The binder in this series, a nanobody, covers a patch of a bacterial HepT-like domain-containing protein where a proline-rich loop runs between two helical stretches. The surface mixes nonpolar side chains with lysines and glutamates.

Target sequence: MSKDELIEDIKIEIENLERLKEEMKVLLEKIGVQPGFVEIRAAASILHDFYSGVEKIFERIAINIDKNLPKGENCHIELLSQMAKPFPKIREPVISENLFQNLKEYLKFRHLFRHLYGFELKWDRFKELCIKLEDIFISLKSEIERFLKEKNCL

Starting nanobody: EVQLLESGGGEVQPGGSLRLSCAASGFTFSNHQMSWYRQAPGKQREWVSVIDEEGDIGYAESVKGRFTISRDNAKNTLYLQMSSLRAEDTAVYYCARHKKDPYFDDFPSWGQGTLVTVKP

A model of the two together, with the target as the first chain:
Amino acid sequence: MSKDELIEDIKIEIENLERLKEEMKVLLEKIGVQPGFVEIRAAASILHDFYSGVEKIFERIAINIDKNLPKGENCHIELLSQMAKPFPKIREPVISENLFQNLKEYLKFRHLFRHLYGFELKWDRFKELCIKLEDIFISLKSEIERFLKEKNCL
Amino acid sequence: EVQLLESGGGEVQPGGSLRLSCAASGFTFSNHQMSWYRQAPGKQREWVSVIDEEGDIGYAESVKGRFTISRDNAKNTLYLQMSSLRAEDTAVYYCARHKKDPYFDDFPSWGQGTLVTVKP
Repeated sequence: MSKDELIEDIKIEIENLERLKEEMKVLLEKIGVQPGFVEIRAAASILHDFYSGVEKIFERIAINIDKNLPKGENCHIELLSQMAKPFPKIREPVISENLFQNLKEYLKFRHLFRHLYGFELKWDRFKELCIKLEDIFISLKSEIERFLKEKNCL
Repeated sequence: EVQLLESGGGEVQPGGSLRLSCAASGFTFSNHQMSWYRQAPGKQREWVSVIDEEGDIGYAESVKGRFTISRDNAKNTLYLQMSSLRAEDTAVYYCARHKKDPYFDDFPSWGQGTLVTVKP
């Protein structure tokens, strides 16, 4: 994959994440005192899709720049950790320490979401992830764009 | 017990130079990738430079050509030679050991930091 194709693919995925962030914003505006289980499931689905899209970006960097995609039982946390590390002669960290710690909470939620029935979801346990989603997206977009600009200049 | 002890910080004029040191103990120093990070007031900690086990080096774009990382495995010491210092280099500088663990539950092990102040 050429450098320009990689950058364009990542930009498309950032646009998809922006749509998910906007969907969450609309959903939060509709929630009154307490969401019903339809809104809880919709919110959980948006969070799930958001982290899956983040992971697509990281997989493309791992494959096309690092030439190493983590595999096996712990591949998801290994991939996230890989994005926070510098690789001498290859690249600087893709994401900051702060963004790494925040994204770990979204990864933990996606794992939980995949192992629960929807009626087991508890709003109080994940509502902060929903509320913070816009700020997390802004940080992610900014840090990815900085990374792509610096790698492009190399 | 892992220990990372930074030293060499201080006050310096713009354009000046400082050399930071990090004395490492409690692990096999030569087997680990080592980095410098820094944290300016009110900012998040940011990566500055890395040197791996084979001596391969990387720098943040903001410090390329001004900072030089090195290591002395016989003395278990990591160095950062800083030159052409600017006001924006003012920060607490941290020595960091990157973990080799396949399960990465924590970010690197950190030292206590050493303050570098570049006076305007």

Residues are numbered sequentially along each chain, without an antibody numbering scheme. Every structure and effect described here is a computed prediction rather than a measurement. Each variant is made from and compared with the parent sequence, meaning the best design so far.

What happens when the binder's CDR3 receives the mutation H98V?

Result: Predicted binding is much weaker. H98 rests against target P86, and with valine the binder can no longer be placed reliably. A short, branched side chain may cover the proline less well than a flat ring. H98 stays.

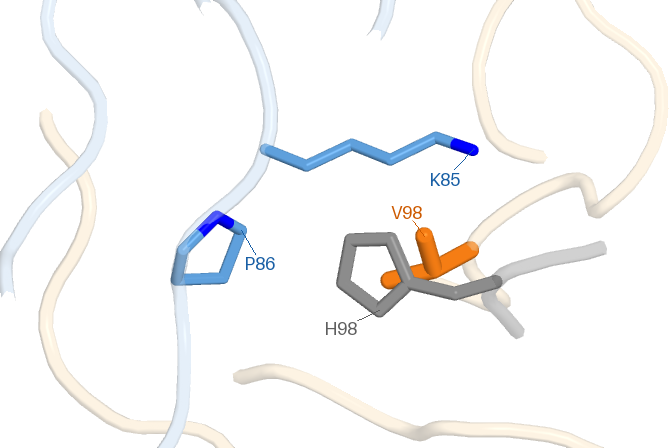
H98V near target K85 and P86, with the old side chain gray, the new one orange and target residues blue. The close-ups each come from a single predicted structure, whose polar contacts are dashed; the description keeps to bonds found in a majority of the models.

How does I57L, in CDR2, compare with the parent sequence?

Result: Predicted binding is essentially unchanged. I57 only grazes target P88 and K89, while L57 forms a backbone-to-backbone hydrogen bond with K89. That bond brings no evident gain, and I57 is retained.

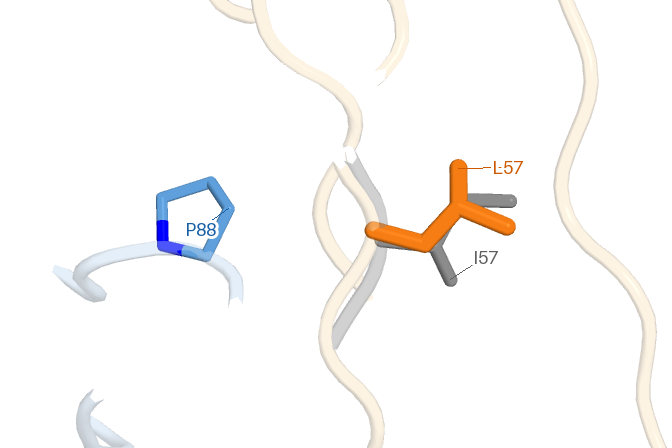
I57L beside target P88.

What is the joint effect of Q33W, V50H, G58I and F107S?

Result: This variant is expected to be a far weaker binder, and it has no dependable pose. In the parent sequence, Q33 hydrogen-bonds to the backbone of target P86, V50 lies against target P86 and P88, G58 skims target P88, and F107 meets target A84, E97 and F100. Crowding at the loop or loss of the phenyl ring could be responsible, but these effects cannot be separated. None of the mutations is kept.

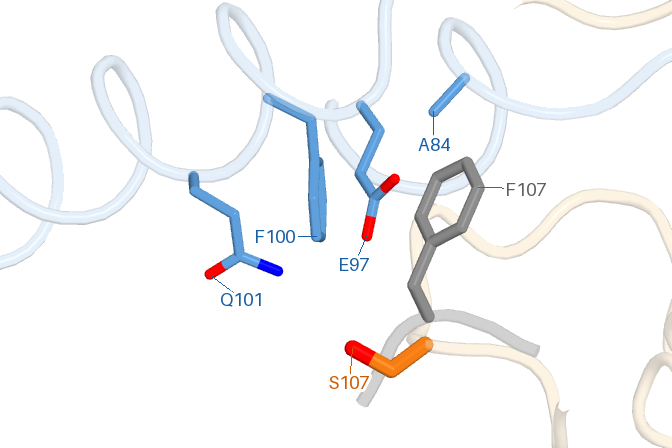
F107S, overlaid on the parent pose, with target A84, E97, F100 and Q101.

What does V50F, in CDR2, do alone?

Result: Predicted binding is greatly reduced. Valine fits against target P86 and P88, whereas phenylalanine leaves the binding mode uncertain, probably because the ring is too large for the space. V50 remains.

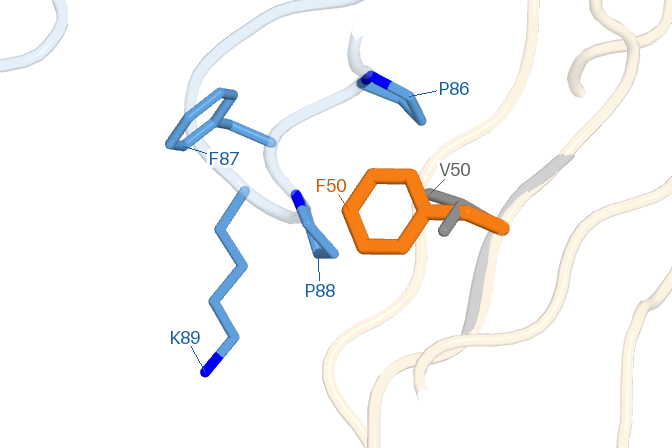
V50F, overlaid on the parent pose, with target P86, F87, P88 and K89.

How does the design respond to G58S, also in CDR2?

Result: Predicted binding is much weaker. Glycine makes only glancing contact with target P88, yet serine yields no trustworthy complex. The position may lack room for a side chain or need glycine's backbone freedom. G58 stays.

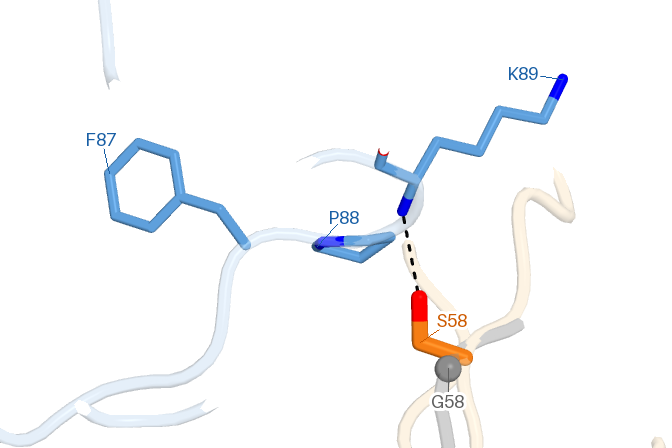
G58S near target F87, P88 and K89.

What follows from D56W in the same binder loop?

Result: A far weaker binder is expected. D56 lies against target K89 and forms a salt bridge with it. Tryptophan cannot pair with that charge and adds bulk, which may explain why no reliable pose emerges. D56 is retained.

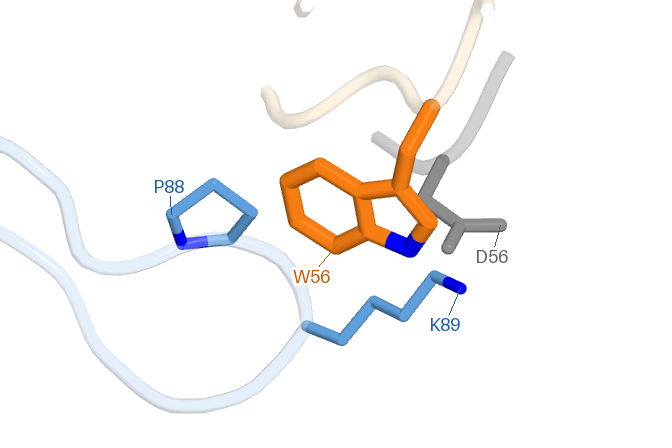
D56W beside target P88 and K89.

What about G58M?

Result: Predicted binding is sharply reduced, and the light touch on target P88 gives way to an uncertain pose. Both a small polar residue and a flexible nonpolar one fare badly, suggesting that glycine itself matters. The parent sequence stands.

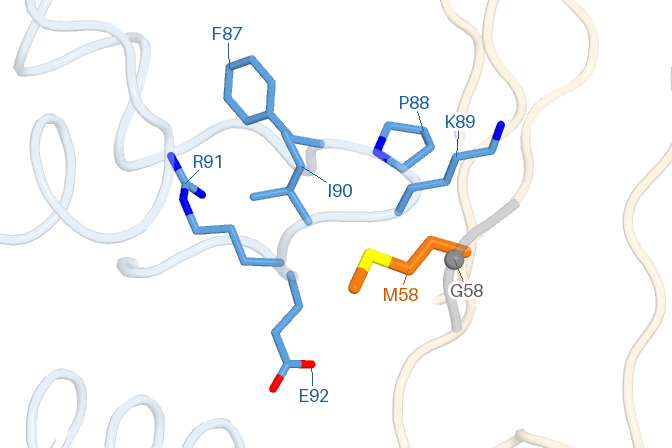
G58M with the target loop from F87 to E92.

How does H98Y affect the design?

Result: Predicted binding is stronger. Tyrosine preserves histidine's contact with target P86 and also reaches target K85. Its larger aromatic face plausibly spans both the proline ring and the hydrocarbon stem of the lysine. H98Y enters the parent sequence.

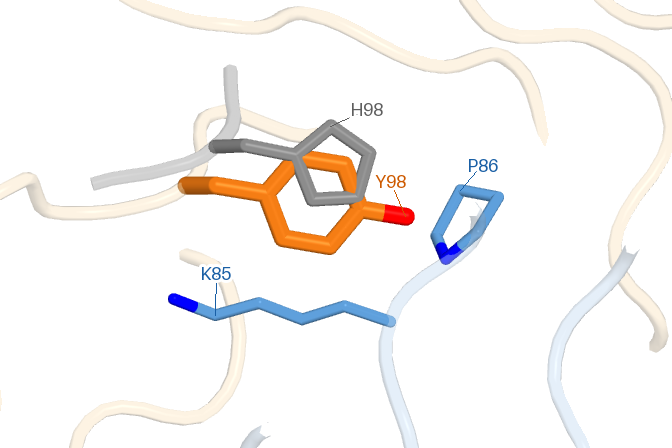
H98Y beside target K85 and P86.

What happens when S35I, D56Y, G58R and F107Y are combined?

Result: Predicted binding is much weaker, with no dependable placement of the binder. Beforehand, S35 and G58 brush target P86 and P88 respectively, D56 pairs with target K89, and F107 rests on target A84 and F100. The single mutations at 56 and 58 make those positions likely suspects, though this variant isolates neither. All four are dropped.

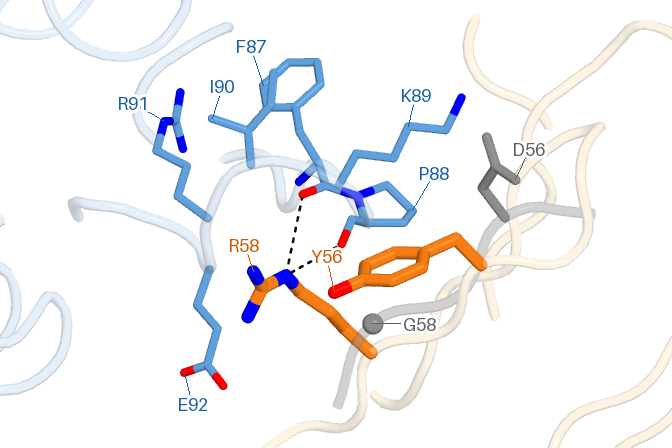
G58R and D56Y with the target loop from F87 to E92.

What does the charge reversal D101K do in CDR3?

Result: Predicted binding is improved. Neither residue holds a steady target contact here, but binder F104 now settles against target L107 and K108. The benefit therefore seems indirect, perhaps through a shift in CDR3 that brings this ring onto the helix. D101K is carried forward.

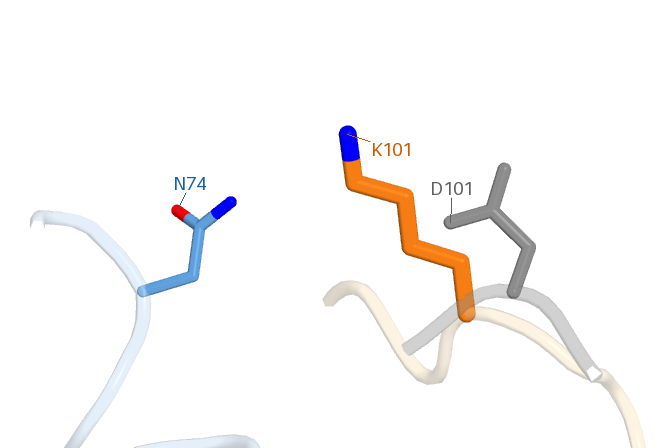
D101K with target N74.

How does F107H fare on its own?

Result: Predicted binding is about the same. F107 sits against target S81, A84, K85 and F100, whereas histidine only brushes target E97, F100, Q101 and K104. Binder D105 also loses its backbone hydrogen bond to target K104. The contacts do not explain why these losses are tolerated. The parent sequence keeps F107.

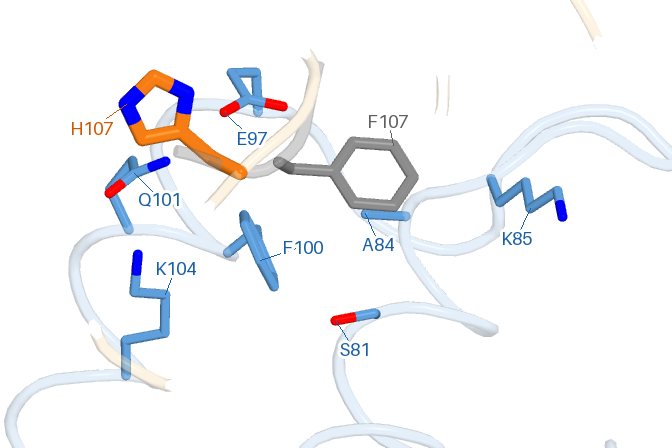
F107H among target S81, A84, K85, E97, F100, Q101 and K104.

What is the effect of Y98V?

Result: The variant is expected to be a much weaker binder. Without the ring that covers target K85 and P86, no reliable pose is found, echoing H98V. Y98 stays.

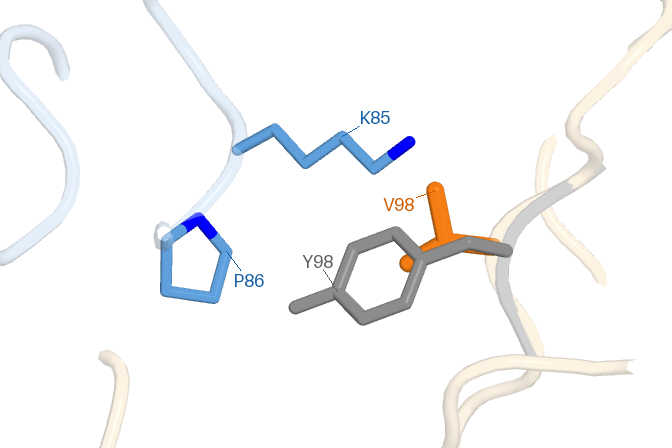
Y98V, overlaid on the parent pose, with target K85 and P86.

What comes of making I57T, Y98H, P102G and F107H together?

Result: Predicted binding is greatly reduced. T57 grazes target P88 and K89 as isoleucine does. H98 keeps target P86 but loses K85, and G102 gives up proline's contact with target S81. H107 retains only target F100 from the old packing and hydrogen-bonds to target Q101. Binder F104 also loses its hold on target K104, L107 and K108. A more flexible CDR3 with a smaller ring at 98 is a plausible cause, though no single mutation can be blamed. None is adopted.

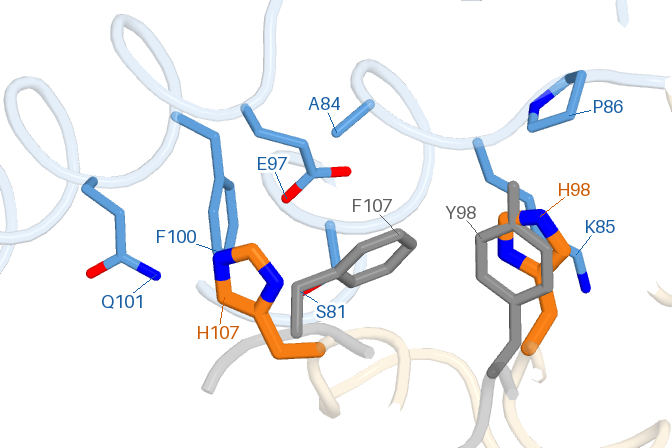
F107H and Y98H with target S81, A84, K85, P86, E97, F100 and Q101.

How does Y103K, in CDR3, compare?

Result: Predicted binding is stronger. Tyrosine skims target N74 and I77, and lysine only I77. Binder Q33 gains contact with target K85, but binder Q44 and D105 lose their hydrogen bonds to target S96 and K104, and F107 leaves target A84. These changes offer no clear reason for the gain. Y103K joins the parent sequence.

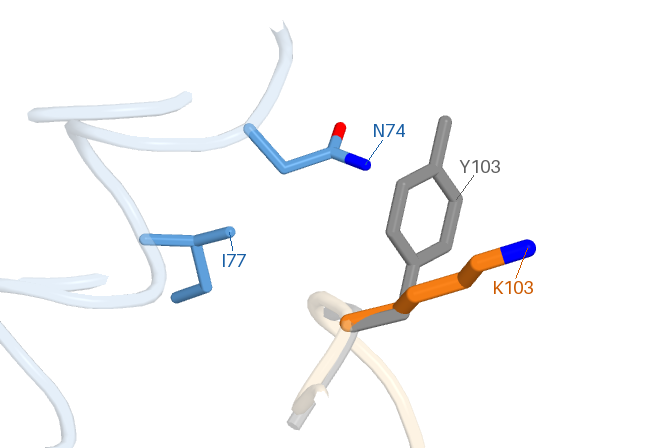
Y103K near target N74 and I77.

What do K99P, K103T, F107H and P108I, all in CDR3, do together?

Result: This variant is expected to be a stronger binder. H107 loses phenylalanine's contact with target K85 but stays against target S81 and F100, adding hydrogen bonds to S81 and E97. I108 leans on target E97, which proline scarcely reaches. Position 99 still has no steady contact, and 103 still grazes target I77. Binder F104 gains packing against target K104, while Q33 parts from target K85. The hydrogen bonds may help, but F107H alone is neutral in an earlier parent sequence, so credit belongs to the set. All four are carried forward.

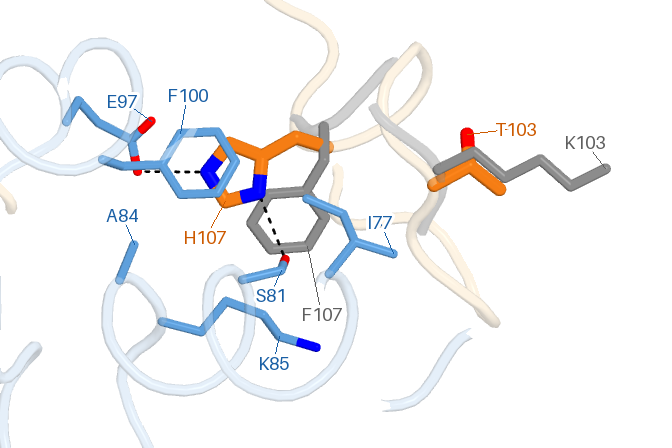
F107H and K103T with target I77, S81, A84, K85, E97 and F100.

What does Y98V do in this parent sequence?

Result: Predicted binding is weaker. Valine contacts target K85 but loses P86. The penalty is smaller than before, possibly because the rest of CDR3 now supports the pose. Y98 is retained.

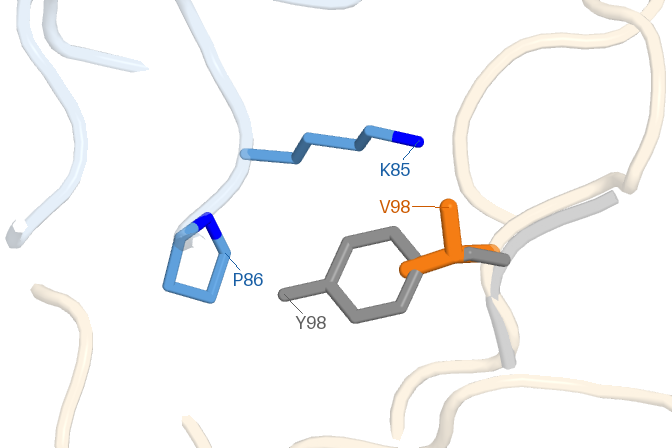
Y98V beside target K85 and P86.

How does the design respond to I108Y?

Result: Predicted binding is roughly unchanged. Both side chains lie against target E97. Binder Q33 regains target K85, and binder Y37 and Y98 hydrogen-bond to the target's A84 backbone and S81 respectively, but Y98 loses target P86. The gains and the loss may offset each other. I108 stays.

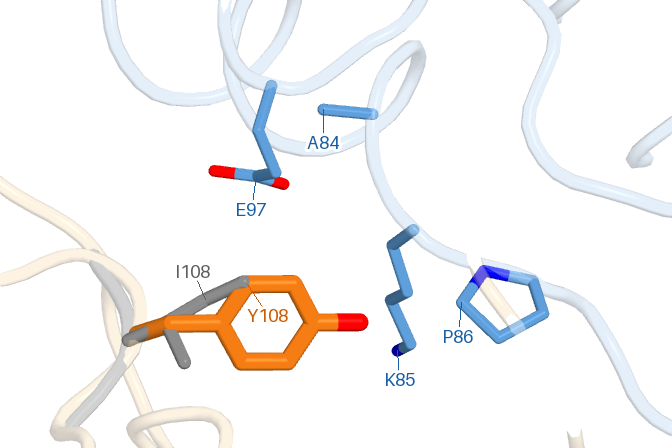
I108Y with target A84, K85, P86 and E97.

The best design carries H98Y, K99P, D101K, Y103T, F107H and P108I, and its predicted binding is much stronger than that of the starting nanobody.

Final sequence: EVQLLESGGGEVQPGGSLRLSCAASGFTFSNHQMSWYRQAPGKQREWVSVIDEEGDIGYAESVKGRFTISRDNAKNTLYLQMSSLRAEDTAVYYCARYPKKPTFDDHISWGQGTLVTVKP

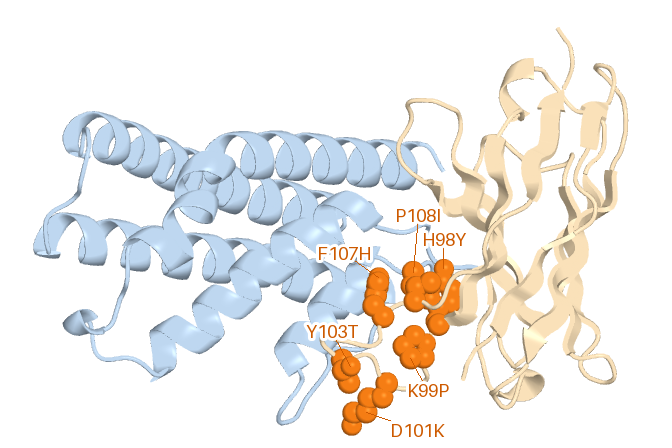
The final complex, with the target pale blue, the binder pale orange and side chains that differ from the start as orange spheres.

At the target's loop, the predictions favor a close fit around the prolines. Binder W47, V50 and D52 cover this loop, Q33 hydrogen-bonds to the backbone of target P86, and acidic D56 pairs with target K89. Binder position 98 does best with an aromatic ring spanning target K85 and P86: tyrosine ranks above histidine, and both above valine.

Along the helices, the predictions favor a CDR3 that lays F104 against target I77, K104, L107, K108 and H111. In the final model, binder K101 forms a salt bridge with target E78, P102 rests on target E78 and S81, and H107 hydrogen-bonds to target S81 and E97. Compared directly, phenylalanine and histidine perform alike at binder position 107, as do isoleucine and tyrosine at 108. The changes to avoid in the binder are a bulky ring at 50, tryptophan in place of the acid at 56, replacement of the glycine at 58, and valine at 98.